# A minibinder against a winged helix-turn-helix domain

The surface that the binder covers on this winged helix-turn-helix domain-containing protein is built around a helix near the target's N-terminus. It extends over the loops on either side and reaches part of a loop near the C-terminus. The 79-residue binder meets it with two helices and the loop that joins them.

Target sequence: MAFTKLTTNQKTFLETYLRGTGKTLTAKDAKARFGIQQLPARMSEMKSAGLNVKTDVATTGATRYSITARDVNGSRAKMFIG

Starting binder: SDEEIAARILEVAKEIAHSVLRGRKKDDGGMTREEVRAKFRLLMRVYANDLGGTEEAERVKREFEEIVREVLAAMDELS

All structures and outcomes here are computed, with no affinity measurements behind them. Each mutant is compared with the parent sequence, meaning the best design up to that point. Mutations are always in the binder.

## The edge along the target's loops

E35→R, in helix 2, ranks worse than the parent sequence. The original glutamate rests against target R76 and forms a salt bridge with it, whereas the mutant cannot be placed on the target with confidence. Reversing the charge probably turns an attraction into a repulsion.

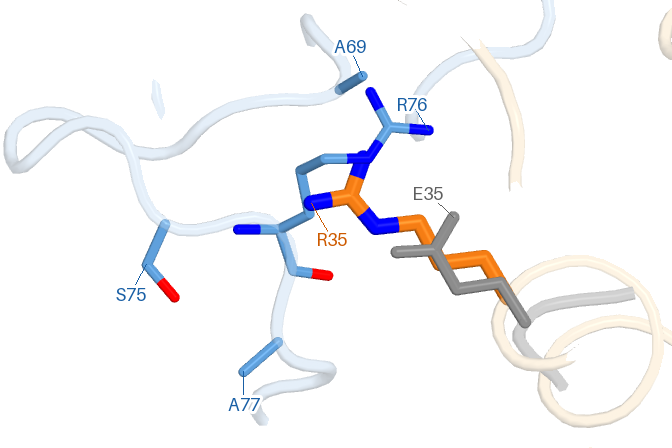
E35→R laid onto the parent's pose near target A69, S75, R76 and A77, with the old side chain in gray, the new one in orange and target residues in blue. Throughout, dashed lines are the polar contacts of just the one model drawn; the description keeps to bonds found in a majority of the models.

S19→Y, in helix 1, also scores below the parent. The small serine lies against target T21, and with tyrosine no reliable pose emerges. There may be too little room beside this target loop for a ring.

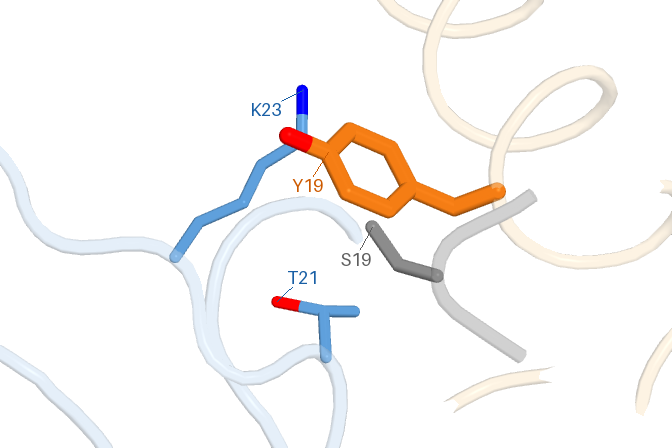
S19→Y beside target T21 and K23.

K39→I, in helix 2, is predicted to diminish binding. The lysine lies along target T16 and hydrogen-bonds to the backbone of target T16 and R19. The mutant's placement is uncertain, but isoleucine's side chain cannot donate hydrogen bonds, which is a likely cause.

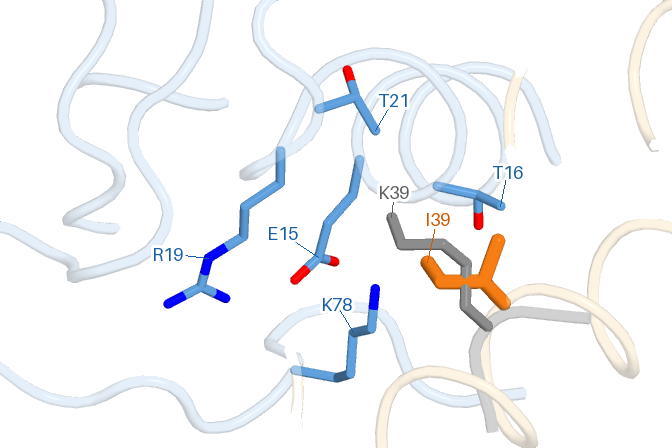
K39→I laid onto the parent's pose near target E15, T16, R19 and T21.

Together, E15→K and S19→Q in helix 1 and E35→L in helix 2 underperform in silico. In the parent, binder E15 hydrogen-bonds to target Y17 and forms salt bridges with target K23 and R33, while binder S19 meets target T21 and binder E35 pairs with target R76. The mutant has no dependable pose. Losing two acids that face basic residues is a plausible explanation, although the three mutations cannot be separated.

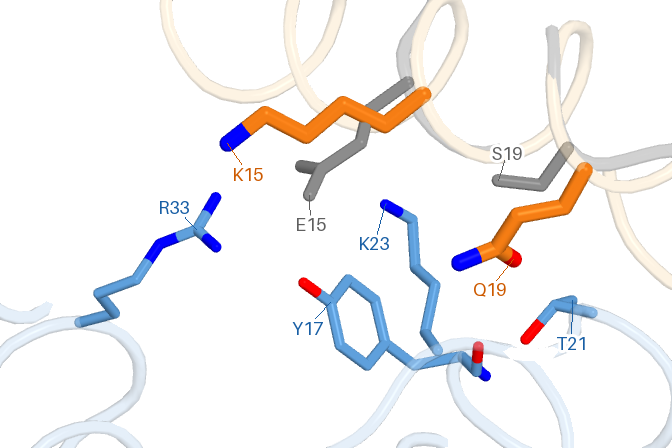
E15→K and S19→Q laid onto the parent's pose near target Y17, T21, K23 and R33.

## The helix ends and the aromatic patch

D50→E, toward the end of helix 2, ranks about level with the parent. Aspartate contacts target F3 and T4; the longer glutamate instead meets target K5 and L6 and hydrogen-bonds to the L6 backbone. One set of contacts seems to replace another at no net gain, and the mutation is not kept.

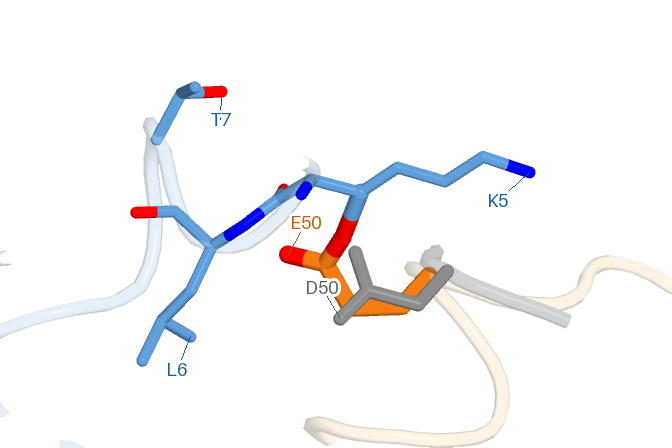
D50→E near target K5, L6 and T7, with the old binder laid onto the new pose.

G23→Q, late in helix 1, is predicted to boost binding. Glycine makes no steady contact, whereas glutamine reaches target T21, and binder R22 no longer sits close to the like-charged target K23. The added contact, the eased repulsion and glutamine's greater preference for helices may all contribute. This mutant becomes the parent sequence.

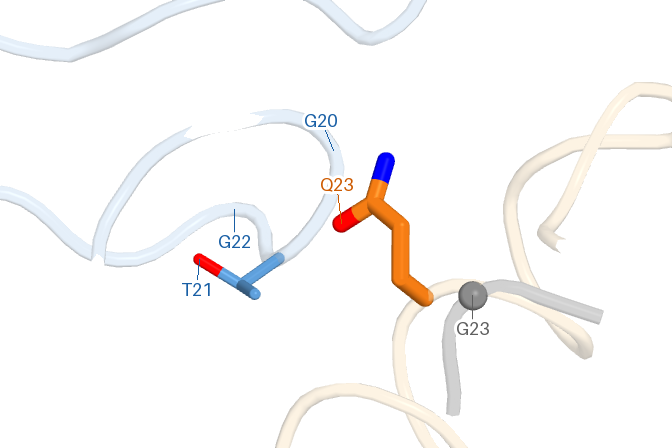
G23→Q beside target G20, T21 and G22.

The combination of R8→Y and V12→M in helix 1 with N49→Q in helix 2 ranks far worse. In the parent, binder R8 contacts target A2 and lies near the like-charged target R33, binder V12 nestles against target F3 and Y17, and binder N49 grazes target N9. The mutant yields no trustworthy complex. Crowding of the aromatic patch is possible, but no single mutation can be blamed.

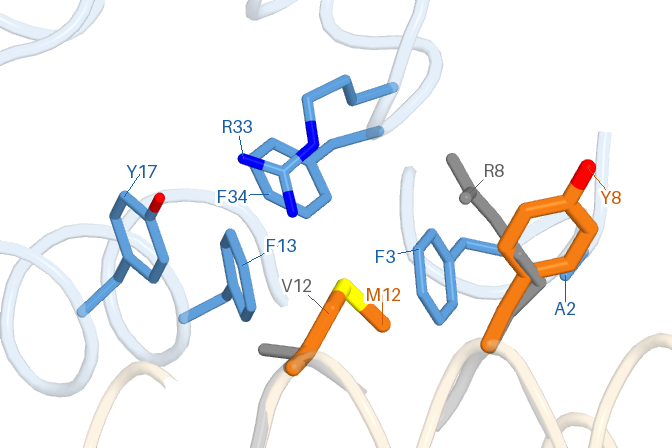
V12→M and R8→Y laid onto the parent's pose near target F3, F13, Y17, R33 and F34.

A mutant carrying S19→G in helix 1, M31→L in the connecting loop and D50→N in helix 2 outperforms the parent in silico. Serine's contacts with target T21 and K23 give way to a glycine that only brushes target G20 and T21. Leucine settles against target G20 and A69, where methionine made only glancing contacts, and position 50 stays loosely associated with the target's N-terminus.

Elsewhere, binder Q23 gains target G20, binder K39 gains target F80 and a hydrogen bond to the target E15 backbone, and binder L42 loses target K78. A closer fit against the target's loop may explain the gain, which belongs to the set as a whole. All three mutations are carried forward.

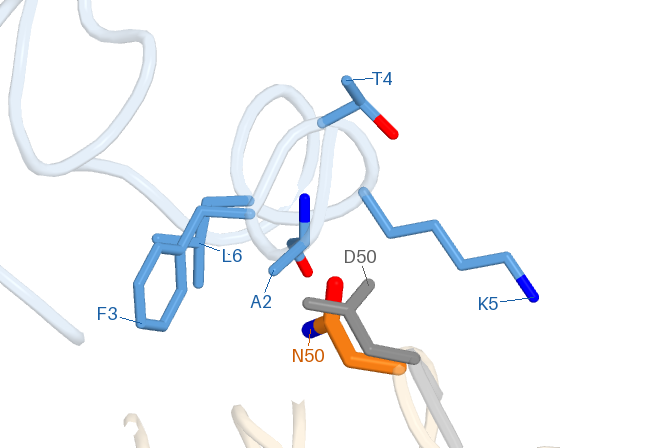
D50→N beside target A2, F3, T4, K5 and L6.

## The connecting loop and nearby helix positions

E35→P scores far below the new parent. It removes the acid that pairs with target R76, and the complex is no longer modelled with confidence. Proline may also distort helix 2, which could explain a steeper fall than with arginine.

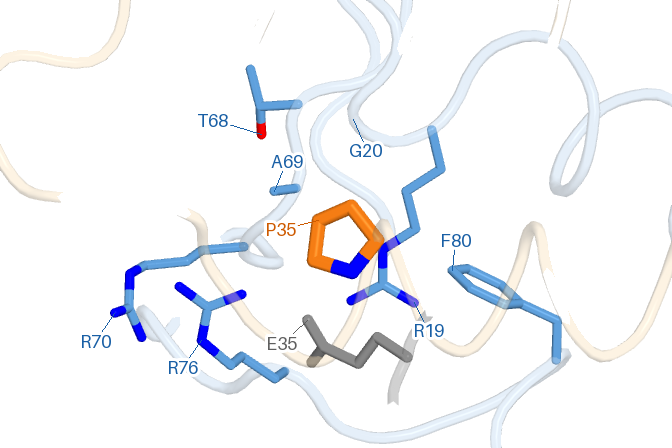
E35→P laid onto the parent's pose near target R19, G20, R76 and F80.

L31→K, in the loop, is predicted to diminish binding sharply. Leucine offers a nonpolar surface to target G20 and A69, while the lysine mutant has no well-defined pose. With target R19 and R76 nearby, a positive charge is probably unwelcome.

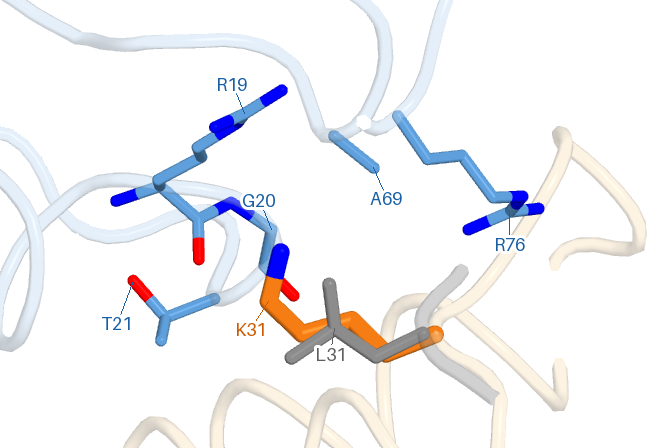
L31→K laid onto the parent's pose near target R19, G20, A69 and R76.

I16→M, in helix 1, ranks worse. Isoleucine contacts target Y17, and methionine keeps that contact while adding target T16. However, binder K39 and L42 both lose target F80. The longer, more flexible side chain may shift the binder enough to cost more than it adds.

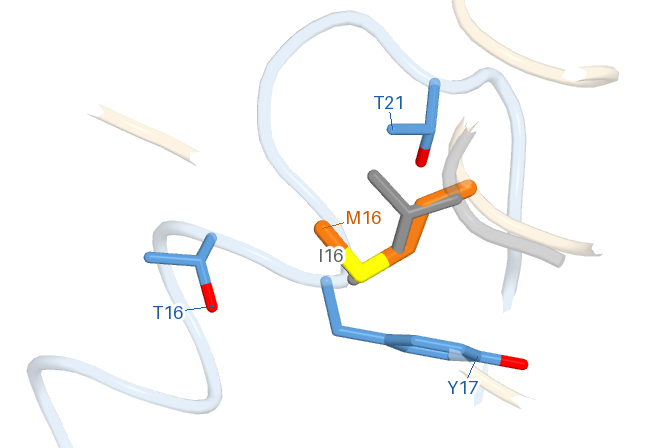
I16→M beside target T16, Y17 and T21.

L31→F scores on a par with the parent. The ring keeps leucine's contacts with target G20 and A69 and extends to target R19 and R76. Along helix 2, contacts with target K78 and I81 appear, while those with target F80 and binder K39's hydrogen bond to the target E15 backbone disappear. These changes seem to cancel, and leucine stays.

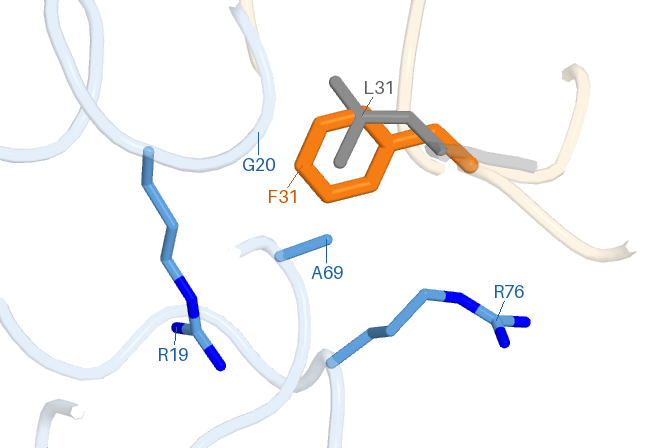
L31→F among target R19, G20, A69 and R76.

L31→M, which restores the starting residue, leaves the ranking essentially unchanged. Methionine only skims target R19, G20 and R76, in place of leucine's firmer contact with G20 and A69, and binder K39 loses target F80. The position thus appears to accept several nonpolar side chains, and M31→L is unlikely to explain the earlier triple mutant's gain on its own. The parent is retained.

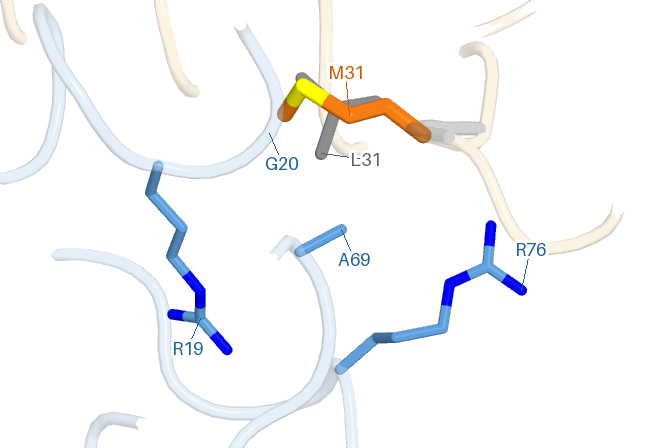
L31→M among target R19, G20, A69 and R76.

## The inner faces of the helices

L42→K, in helix 2, scores above the parent. Leucine lies against target F80. Lysine instead runs along target T12, forms a salt bridge with target E15 and hydrogen-bonds to the target F80 backbone. Binder I9 also gains target F3 and binder E35 gains a salt bridge with target R19, though binder K39 loses target F80.

Lysine offers both a nonpolar stem and a charged tip, and its new interactions apparently outweigh its proximity to the positive target R19. The mutation joins the parent sequence.

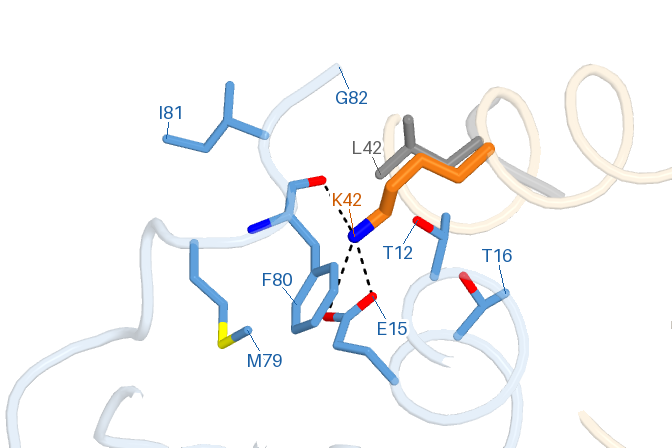
L42→K near target T12, E15, T16 and F80.

V12→W, in helix 1, underperforms by a wide margin in silico. Valine contacts target F13 in this parent, whereas tryptophan meets target F3 and F34. The salt bridge from binder E35 to target R19 is lost, as is the hydrogen bond from binder K42 to the target F80 backbone, although K42 also moves away from target R19. The bulky ring probably unseats the binder, with effects that reach helix 2.

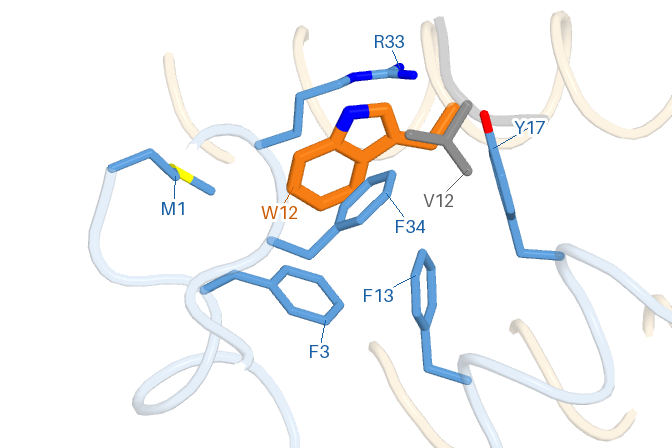
V12→W among target F3, F13, Y17 and F34.

G19→N, in helix 1, ranks far worse. Asparagine presses against target T21 and K23, which glycine only brushes. Meanwhile binder Q23 loses target G20, binder L31 loses target A69, and binder E35 loses its salt bridge with target R19. As the tyrosine mutant also suggests, a larger side chain here may hold its neighbours away from the target.

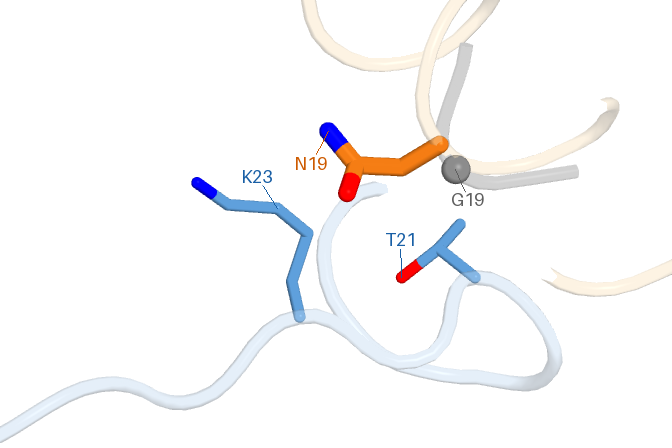
G19→N beside target T21 and K23.

I5→Q, at the start of helix 1, is predicted to boost binding. Isoleucine makes only marginal contact with target F3. Glutamine lies against target F3 and T4 and hydrogen-bonds to both the backbone and the side chain of T4. Binder N49 gains a hydrogen bond to target N9, and binder N50 gains target L6 and a hydrogen bond to the target T7 backbone, while binder Y47 loses target F3 and F13. The amide probably helps secure the target's N-terminal segment, and the mutation is kept.

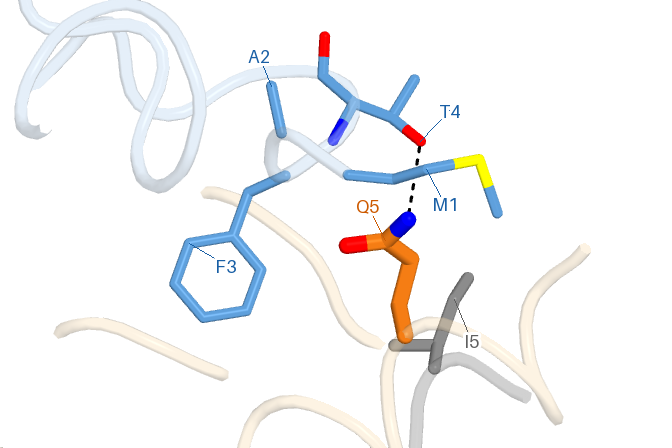
I5→Q beside target M1, A2, F3 and T4.

## The complete interface

The best design carries I5→Q, S19→G, G23→Q, M31→L, L42→K and D50→N. It ranks far better than the starting binder, and its interface is predicted with confidence.

Final binder: SDEEQAARILEVAKEIAHGVLRQRKKDDGGLTREEVRAKFRKLMRVYANNLGGTEEAERVKREFEEIVREVLAAMDELS

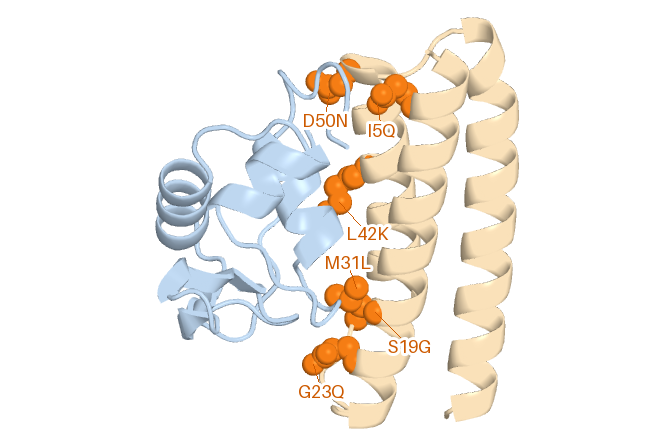
The final complex, with the target in pale blue, the binder in pale orange and side chains that differ from the start as orange spheres.

The predictions favor a compact nonpolar core, in which binder I9, V12, I16, L43 and V46 together cover target F3, T12, F13, T16 and Y17. Around it, they favor matched charges: binder E35 against target R19 and R76, and binder K42 against target E15. Binder E15 pairs with target R33, though it is never tested alone, and binder K39 supplies hydrogen bonds to the target backbone.

At the edges, the models prefer glutamine at binder positions 5 and 23, very little side chain at 19, and leucine, methionine or phenylalanine at 31. Binder N49 and N50 add hydrogen bonds ahead of the target helix. They disfavor extra bulk at binder positions 12 and 19, methionine at 16, positive charge at 31 or 35, proline at 35, and a nonpolar replacement for K39.